# Editing an antibody Fv against a YozE SAM-like domain

Our target is a YozE SAM-like domain-containing protein from Streptomyces.

Target sequence: MNDTADFTRWLKSHTDELNRLGSFARAVANDPHWPAAATVETYREYLEGRGAAPEVIDTLRQAWNEFQHQPHSH

Starting Fv, numbered sequentially along each chain: VH: QVQLVQSGAEVKKPGASVKVSCKASGYISPGLFIHWVRQAPGQGLEWMGRILVFFNKIKYAPRLQDRVTMTRDTSTSTVYMELSSLRSEDTAVYYCARTDVTLFTNKDYWGQGTTVTVSS VL: DVVMTQSPLSLPVTLGQPASISCKSSQSLLNKQGEQMLNWFQQRPGQSPRRLIYEASIRDSGVPDRFSGSGSGTDFTLKISRVEAEDVGVYYCMQILKTPHTFGQGTRLEIK

Predicted complex (target, then binder):
Amino acid sequence: MNDTADFTRWLKSHTDELNRLGSFARAVANDPHWPAAATVETYREYLEGRGAAPEVIDTLRQAWNEFQHQPHSH
Amino acid sequence: QVQLVQSGAEVKKPGASVKVSCKASGYISPGLFIHWVRQAPGQGLEWMGRILVFFNKIKYAPRLQDRVTMTRDTSTSTVYMELSSLRSEDTAVYYCARTDVTLFTNKDYWGQGTTVTVSS
Amino acid sequence: DVVMTQSPLSLPVTLGQPASISCKSSQSLLNKQGEQMLNWFQQRPGQSPRRLIYEASIRDSGVPDRFSGSGSGTDFTLKISRVEAEDVGVYYCMQILKTPHTFGQGTRLEIK
């Protein structure tokens, strides 16, 4: 459904937000090892492999859900 | 272990500028916002602006945007706030603060405050 | 700008009694993620402010559980269930939904 919109690109559009989504977006934008365009499972495995706290994983899930529910223009 | 340490008190004349530093000691996580907040004697808190340090993105309070400049030096973990064309009403304690929710810590940190006195 | 209005501005209270501080915003502070972008701060005499509550209702680590926050949209409340001598100071609400971020005027809590 959102194959034409990269989750990482969508996420980086939130880097100026003062909430958990914004904090996550900034961490991703500043991570040179963040996986290239991938499934949410790959992102979760990456974060878990780096010792991410459960709160970070919950934020990934919420961000993915928001990304999946955004309307397509066109 | 994180502290925000500000530069010392300043006495300035009207029309001068002041540059206040705010150094983070200890670990600094990516995505750090530093806010600047001032408090005139006996008054409430006034937000002046914020800098997103590693992205070098800045927002100023519109009331001050013509006179305030925020900069950063990532190599020394220091941010600066410069206020120009000082007036007596700029007499205040100036604070830097990290008060945003992050995924890595939810603890807020405030500098000790820098007293700036503007007098003839 | 989002205007934040606190009441009362002065709050004398007897030790051990509850205290309640109101904060009203000129527009909703609810963001798209369902978070209330409202913080509460305490400033003790001669000290820097410290955050007590974030997202309207979530207590910061190390803040005593006698402090609680509630409310949504435009109406928010900070409560202290049993006021202690160390609670003397000025309390501020702050909205962080929109720039410029704005504070309420402050509520001075004193022991009578």

Every structure and binding outcome we discuss is a computer prediction, and none has been measured.

## Light N31D and light L97Y

We begin with two light-chain edits, N31D and L97Y. Light Asn31 only grazes the target's Asn19, and light Leu97 has no consistent contact with the target.

Set against the starting design, this variant is predicted to be a stronger binder. It becomes our template, the best design so far, on which further edits are made.

Light Asp31 now hydrogen-bonds to target Asn19, while light Gln33 trades its own hydrogen bond with that residue for packing. Light Tyr97 finds no partner. A carboxylate is a good acceptor for an amide, so N31D is the more obvious explanation, but we cannot separate the two edits.

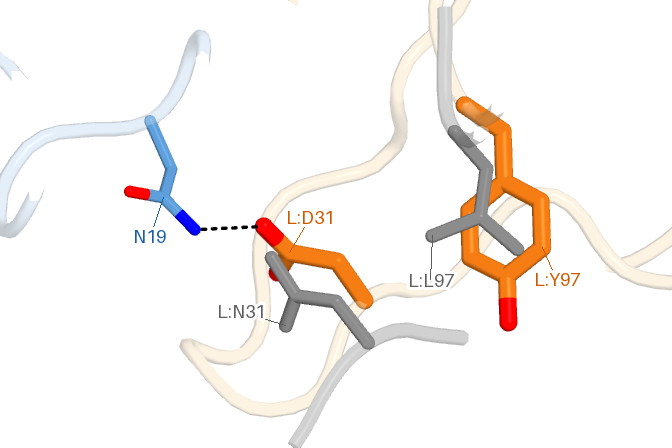
Light N31D and L97Y with target Asn19, showing old side chains in gray, new ones in orange and the target in blue. Each close-up shows one of several predicted models, with close polar atoms joined by dashes; a bond that most other predictions lack is treated as absent in the text.

## Heavy R50W and heavy L52H

Next come heavy R50W and L52H, both in CDR-H2. Heavy Arg50 forms a salt bridge with target Asp16, hydrogen-bonds to its backbone and lies against target Leu18. Heavy Leu52 rests on target Arg26.

Once these edits are introduced, the Fv is predicted to become a far weaker binder, so we keep the template.

There is no reliable structure from which to read new contacts. Losing the positive charge beside target Asp16 is a plausible cause, though the histidine may contribute too.

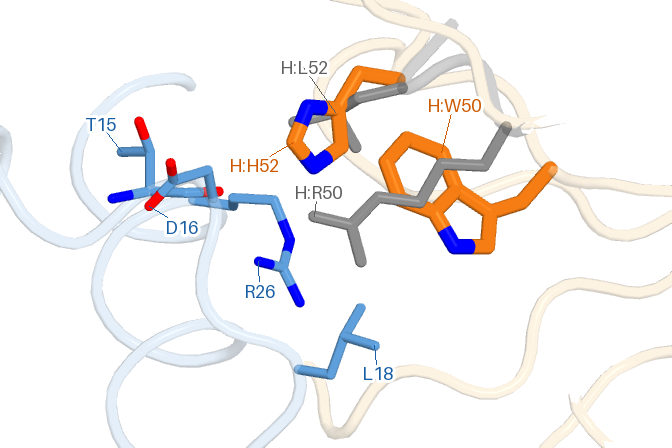
Heavy R50W and L52H with target Thr15, Asp16, Leu18 and Arg26.

## Heavy L32Q

Heavy L32Q puts a polar side chain in place of a CDR-H1 leucine that makes no lasting target contact.

The Fv with L32Q is predicted to outbind the template, and we carry the edit forward.

Heavy Gln32 does not engage the target either, and heavy Phe55 loses its contact with target Thr15. The contacts do not explain this gain.

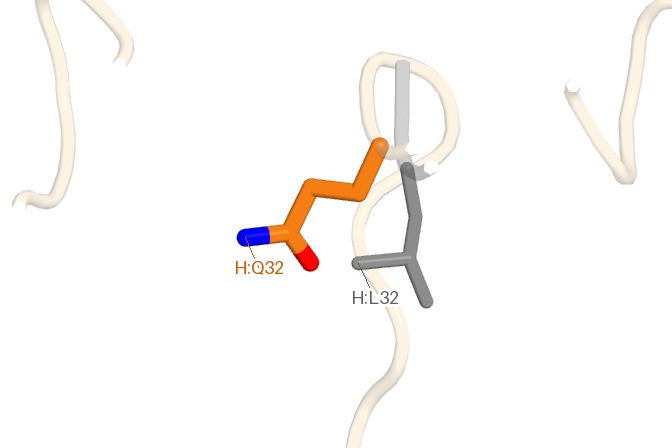
Heavy L32Q, with no target residue near enough to show.

## Heavy R50N and light D31Q

Now we pair heavy R50N with light D31Q. Heavy Arg50 holds target Asp16 and Leu18, and light Asp31 hydrogen-bonds to target Asn19.

Given these edits, the model expects greatly diminished binding, and the template stays.

The variant cannot be placed on the target with any certainty. Asparagine lacks arginine's reach and charge, while glutamine is longer than aspartate and neutral. Either could disrupt the polar contacts with this target loop.

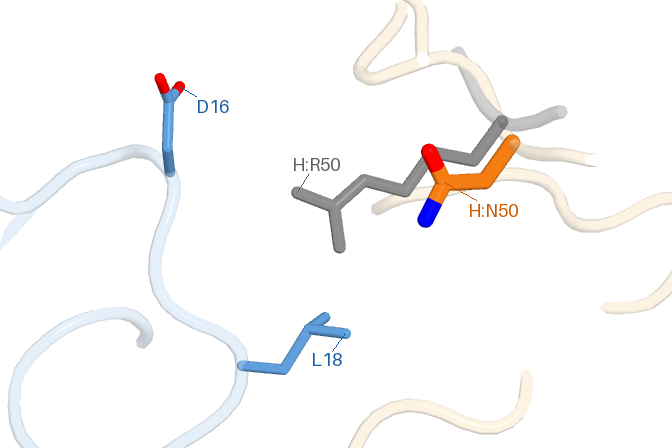
Heavy R50N with target Asp16 and Leu18.

## Heavy F33I and heavy F104W

Heavy F33I and F104W change two aromatic residues. Heavy Phe33 sits against target Asp16, Leu18 and Arg26, and heavy Phe104 against target Ala27 and Val56.

Together, the edits are expected to lower affinity, so neither is kept.

Heavy Ile33 retains only target Arg26, and heavy Trp104 only target Val56. Heavy Leu103 also loses a backbone hydrogen bond to target Ser23. Isoleucine may be too small to span the surface the ring covers, although the bulkier tryptophan could share the blame.

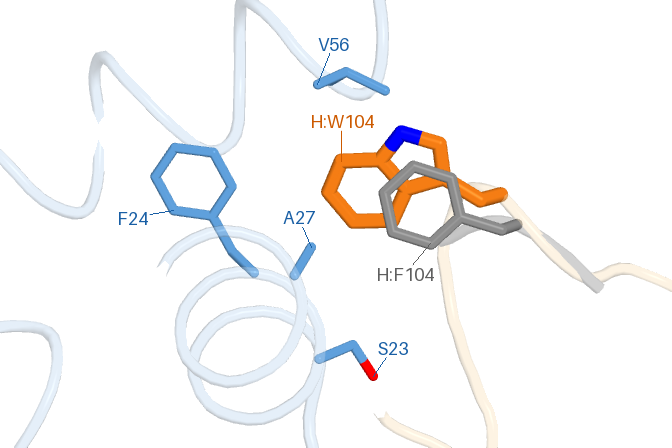
Heavy F104W with target Ser23, Phe24, Ala27 and Val56.

## Heavy D108M

Heavy D108M removes a negative charge from CDR-H3, at a position with no regular target contact.

We set this variant against the template, and its computed binding is superior. It becomes the new template.

Heavy Met108 also stays off the target, but other contacts shift. Heavy Phe54 meets target Asn30, a backbone hydrogen bond to target Arg26 passes from heavy Gly31 to heavy Val101, and heavy Leu103 loses its hydrogen bond to target Ser23 and its contact with target Glu55. The benefit is probably indirect, perhaps through the way the loop sits.

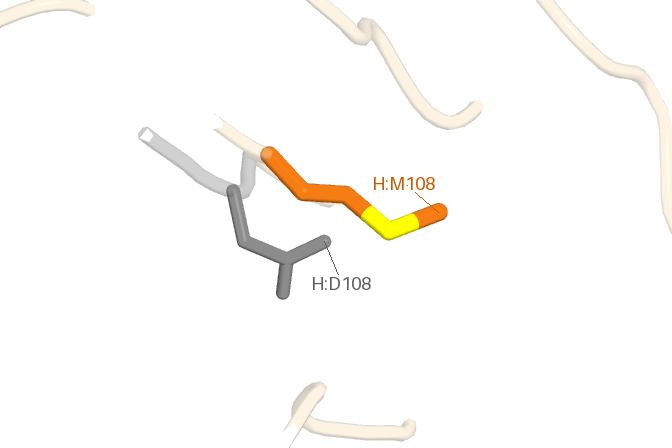
Heavy D108M, with the old binder laid onto the new pose and no target residue close enough to draw.

## Heavy L103F

Heavy L103F enlarges a leucine that lies against Ser23, Phe24 and Val56 on the target's helices.

Compared with the template, this variant is predicted to be an equivalent binder. We stay with leucine.

Heavy Phe103 touches target Arg20, Ser23, Glu55, Val56 and Thr59 but misses Phe24, and light Gln33 loses its hydrogen bond to target Glu66. The patch seems to accept either hydrophobic side chain, with gains and losses balancing.

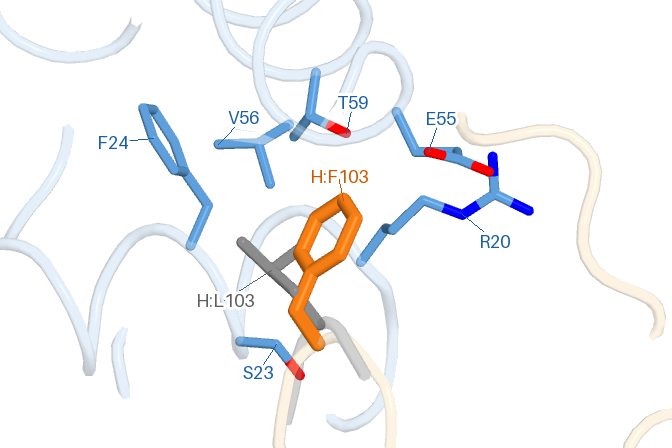
Heavy L103F with target Arg20, Ser23, Phe24, Glu55, Val56 and Thr59.

## Heavy V101L

Heavy V101L adds one carbon to a CDR-H3 residue whose contact is a backbone hydrogen bond to target Arg26.

Once V101L is introduced, the modelled Fv becomes a tighter binder, and the edit joins the template.

Heavy Leu101 gives up that hydrogen bond and reaches target Leu18. The longer side chain probably adds to the hydrophobic enclosure that both antibody chains form around this loop residue.

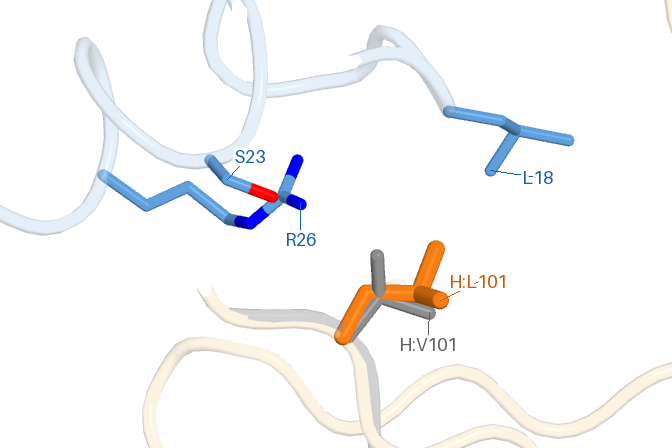
Heavy V101L with target Leu18, Ser23 and Arg26.

## Light I96T

Light Ile96 also touches target Leu18, and I96T makes it smaller and more polar.

The Fv with I96T is predicted to match the template, so isoleucine remains.

Light Thr96 still contacts target Leu18. Its branched shape and methyl group may supply all the packing this position needs.

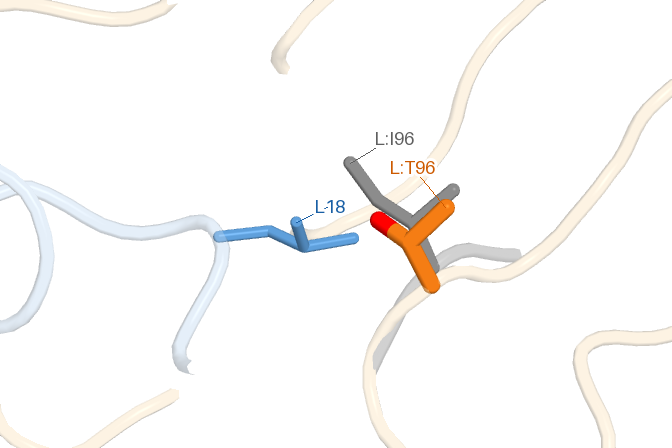
Light I96T with target Leu18.

## Heavy L101Y

Heavy L101Y puts a phenol ring where leucine meets target Leu18.

Given L101Y, we would expect from the model that binding is sharply diminished. The template is unchanged.

Heavy Tyr101 keeps target Leu18 and makes a backbone hydrogen bond to target Arg26. Some packing appears elsewhere, but heavy Lys59 loses its salt bridge with target Asp16, heavy Leu103 leaves target Arg20, and heavy Phe104 leaves target Ala53. Fitting the ring in probably displaces other parts of the interface.

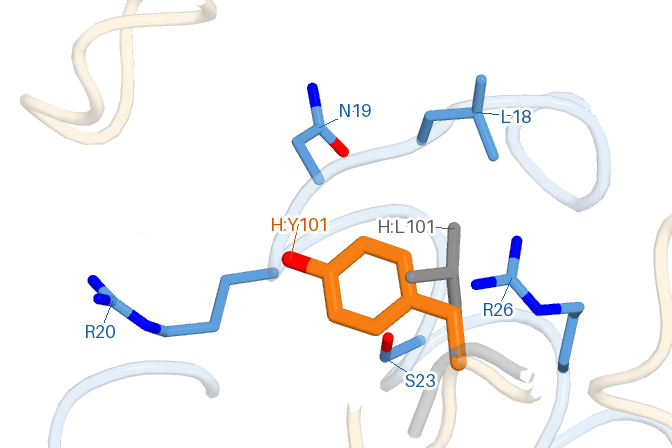
Heavy L101Y with target Leu18, Asn19, Arg20, Ser23 and Arg26.

## Heavy F104D

Heavy F104D swaps a ring for a short acid. In the current template, that ring lies on target Ala53 and Val56.

F104D is expected to leave affinity about where it is, and we do not carry it forward.

Heavy Asp104 has no stable target contact. Among other shifts, heavy Arg50 takes over the salt bridge to target Asp16 from heavy Lys59. Either the ring contributes little, or the rearrangement makes up for it.

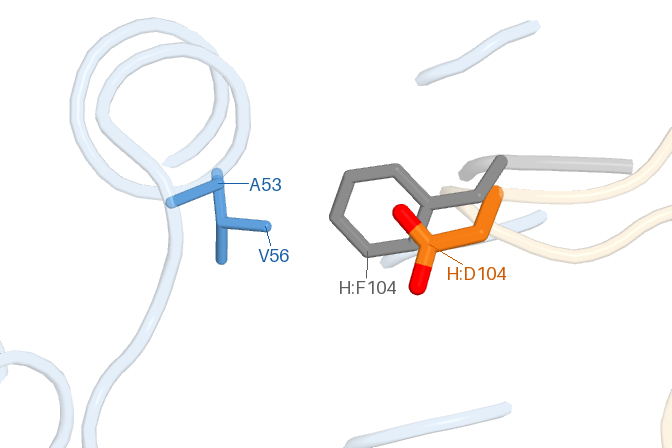
Heavy F104D with target Ala53 and Val56.

## Heavy L101F

Heavy L101F replaces the leucine against target Leu18 with a ring that has no hydroxyl.

Set against the template, this variant shows inferior predicted binding, so leucine stays.

Heavy Phe101 touches target Leu18 and Asn19 and makes the backbone hydrogen bond to target Arg26. As with tyrosine, heavy Leu103 loses target Arg20 and heavy Phe104 loses target Ala53. That shared pattern suggests the ring itself fits poorly.

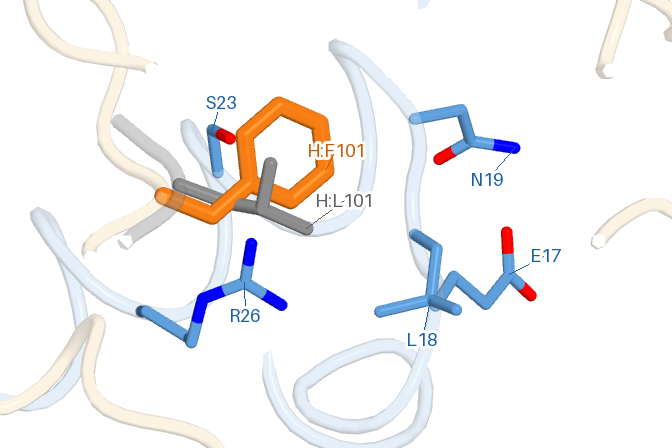
Heavy L101F with target Glu17, Leu18, Asn19, Ser23 and Arg26.

## Heavy M108D and light K32R

Here heavy M108D restores the original aspartate, alongside light K32R. Heavy Met108 has no target partner, while light Lys32 rests against target Glu66.

Next to the template, this variant is predicted to be a much weaker binder, and both edits are dropped.

Neither new residue holds the target. Light Glu55 gains a salt bridge with target Arg20, but the losses include heavy Leu101 on target Leu18 and heavy Phe55 on target Arg26. Since D108M alone is favorable, reversing it likely explains part of the drop, while the arginine's share is unknown.

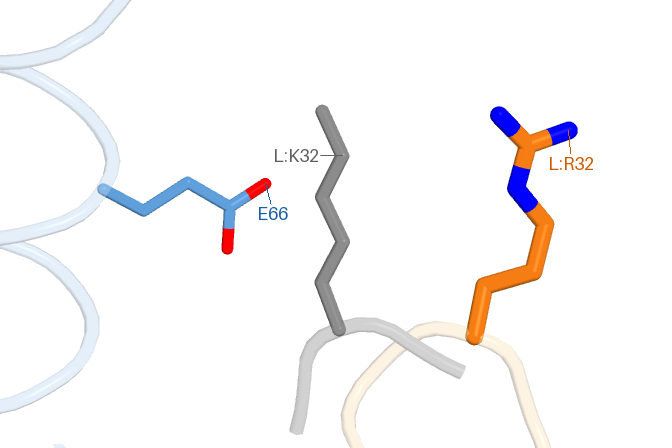
Light K32R with target Glu66.

## Heavy L101A

Heavy L101A trims the side chain that touches target Leu18 to a methyl group.

With alanine in place, the Fv becomes a weaker binder in the prediction, and we keep the template.

Heavy Ala101 only brushes target Ser23 and Arg26, and the salt bridge from heavy Lys59 to target Asp16 disappears. Like valine, alanine appears too short to reach target Leu18.

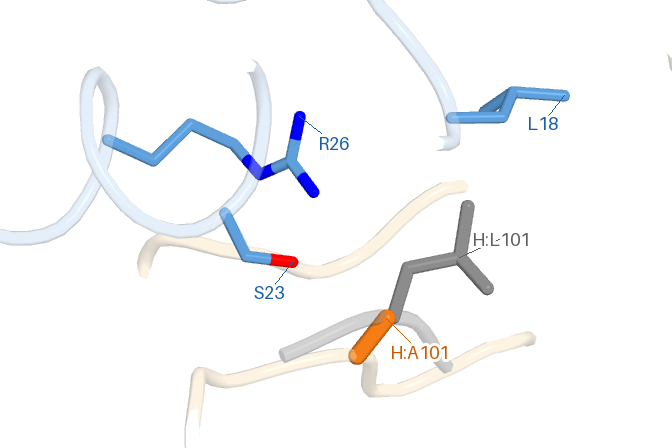
Heavy L101A with target Leu18, Ser23 and Arg26.

## Heavy R50L and heavy L101K

Heavy R50L and L101K move a positive charge from one loop to another. Both old residues touch target Leu18, and heavy Arg50 also hydrogen-bonds to the backbone of target Asp16.

The Fv with these edits is predicted to underperform the template, so it is set aside.

Heavy Leu50 falls out of contact, while heavy Lys101 hydrogen-bonds to target Ser23 and makes a backbone hydrogen bond to target Arg26. Neither touches target Leu18, and light His101 loses it too. Uncovering that leucine plausibly costs more than the new bonds return, though we cannot apportion the loss.

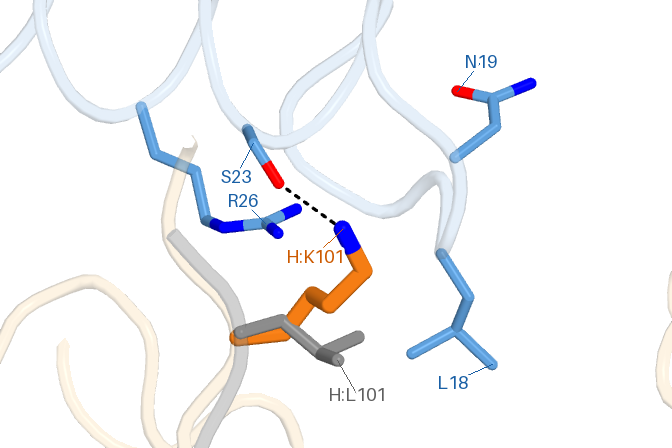
Heavy L101K with target Leu18, Asn19, Ser23 and Arg26.

## Light E35Q

Light E35Q neutralizes a glutamate that lies against target Asn19 and Arg20 and hydrogen-bonds to the latter's backbone.

Given E35Q, the model expects essentially unaltered binding, and the template stands.

Light Gln35 makes the same contacts, and light Gln33 adds packing against target Arg20. Shape and hydrogen bonding seem to matter more here than charge.

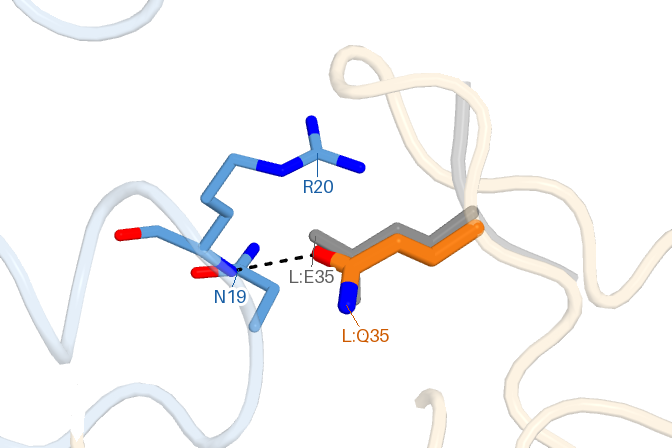
Light E35Q with target Asn19 and Arg20.

## What this target wants from a binder

The best design is the template established by heavy V101L. It carries heavy L32Q, V101L and D108M with light N31D and L97Y. It is predicted to bind far better than the starting Fv, and its interface is modelled with confidence.

Final sequence: VH: QVQLVQSGAEVKKPGASVKVSCKASGYISPGQFIHWVRQAPGQGLEWMGRILVFFNKIKYAPRLQDRVTMTRDTSTSTVYMELSSLRSEDTAVYYCARTDLTLFTNKMYWGQGTTVTVSS VL: DVVMTQSPLSLPVTLGQPASISCKSSQSLLDKQGEQMLNWFQQRPGQSPRRLIYEASIRDSGVPDRFSGSGSGTDFTLKISRVEAEDVGVYYCMQIYKTPHTFGQGTRLEIK

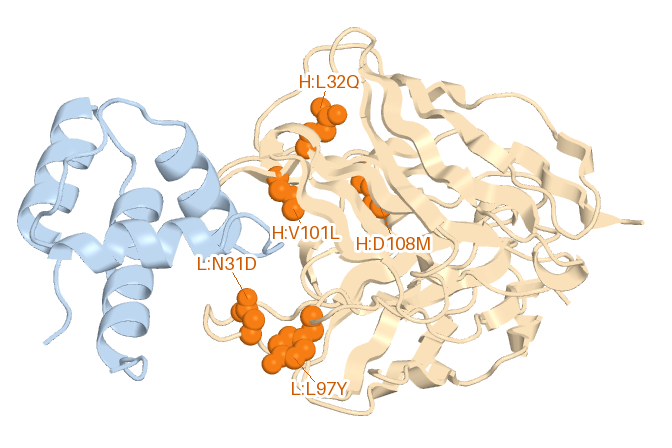
The final complex, with the target in pale blue, the binder in pale orange and side chains that differ from the start as orange spheres.

The predictions favor a binder that surrounds the target's loop from Thr15 to Asn19. Target Leu18 is enclosed by heavy Phe33, Arg50 and Leu101 and light Met37, Ile96 and His101. Our clearest preference is for a medium-sized aliphatic side chain at heavy 101, where leucine beats the shorter alanine and valine as well as phenylalanine and, especially, tyrosine.

Around that core, they favor basic residues at heavy 50 and 59 facing target Asp16, and a short hydrogen-bond acceptor at light 31 facing target Asn19. This evidence is softer, since it comes from contacts and paired edits. Away from direct contact, glutamine is preferred to leucine at heavy 32, and methionine to aspartate at heavy 108.

Other positions allow more freedom. Heavy 103 covers the target's helices with leucine or phenylalanine, heavy 104 tolerates aspartate, light 96 accepts threonine, and light 35 accepts glutamine. What the predictions advise against is a ring or a very small residue at heavy 101, aspartate at heavy 108 and, more tentatively, giving up heavy Arg50 or Phe33.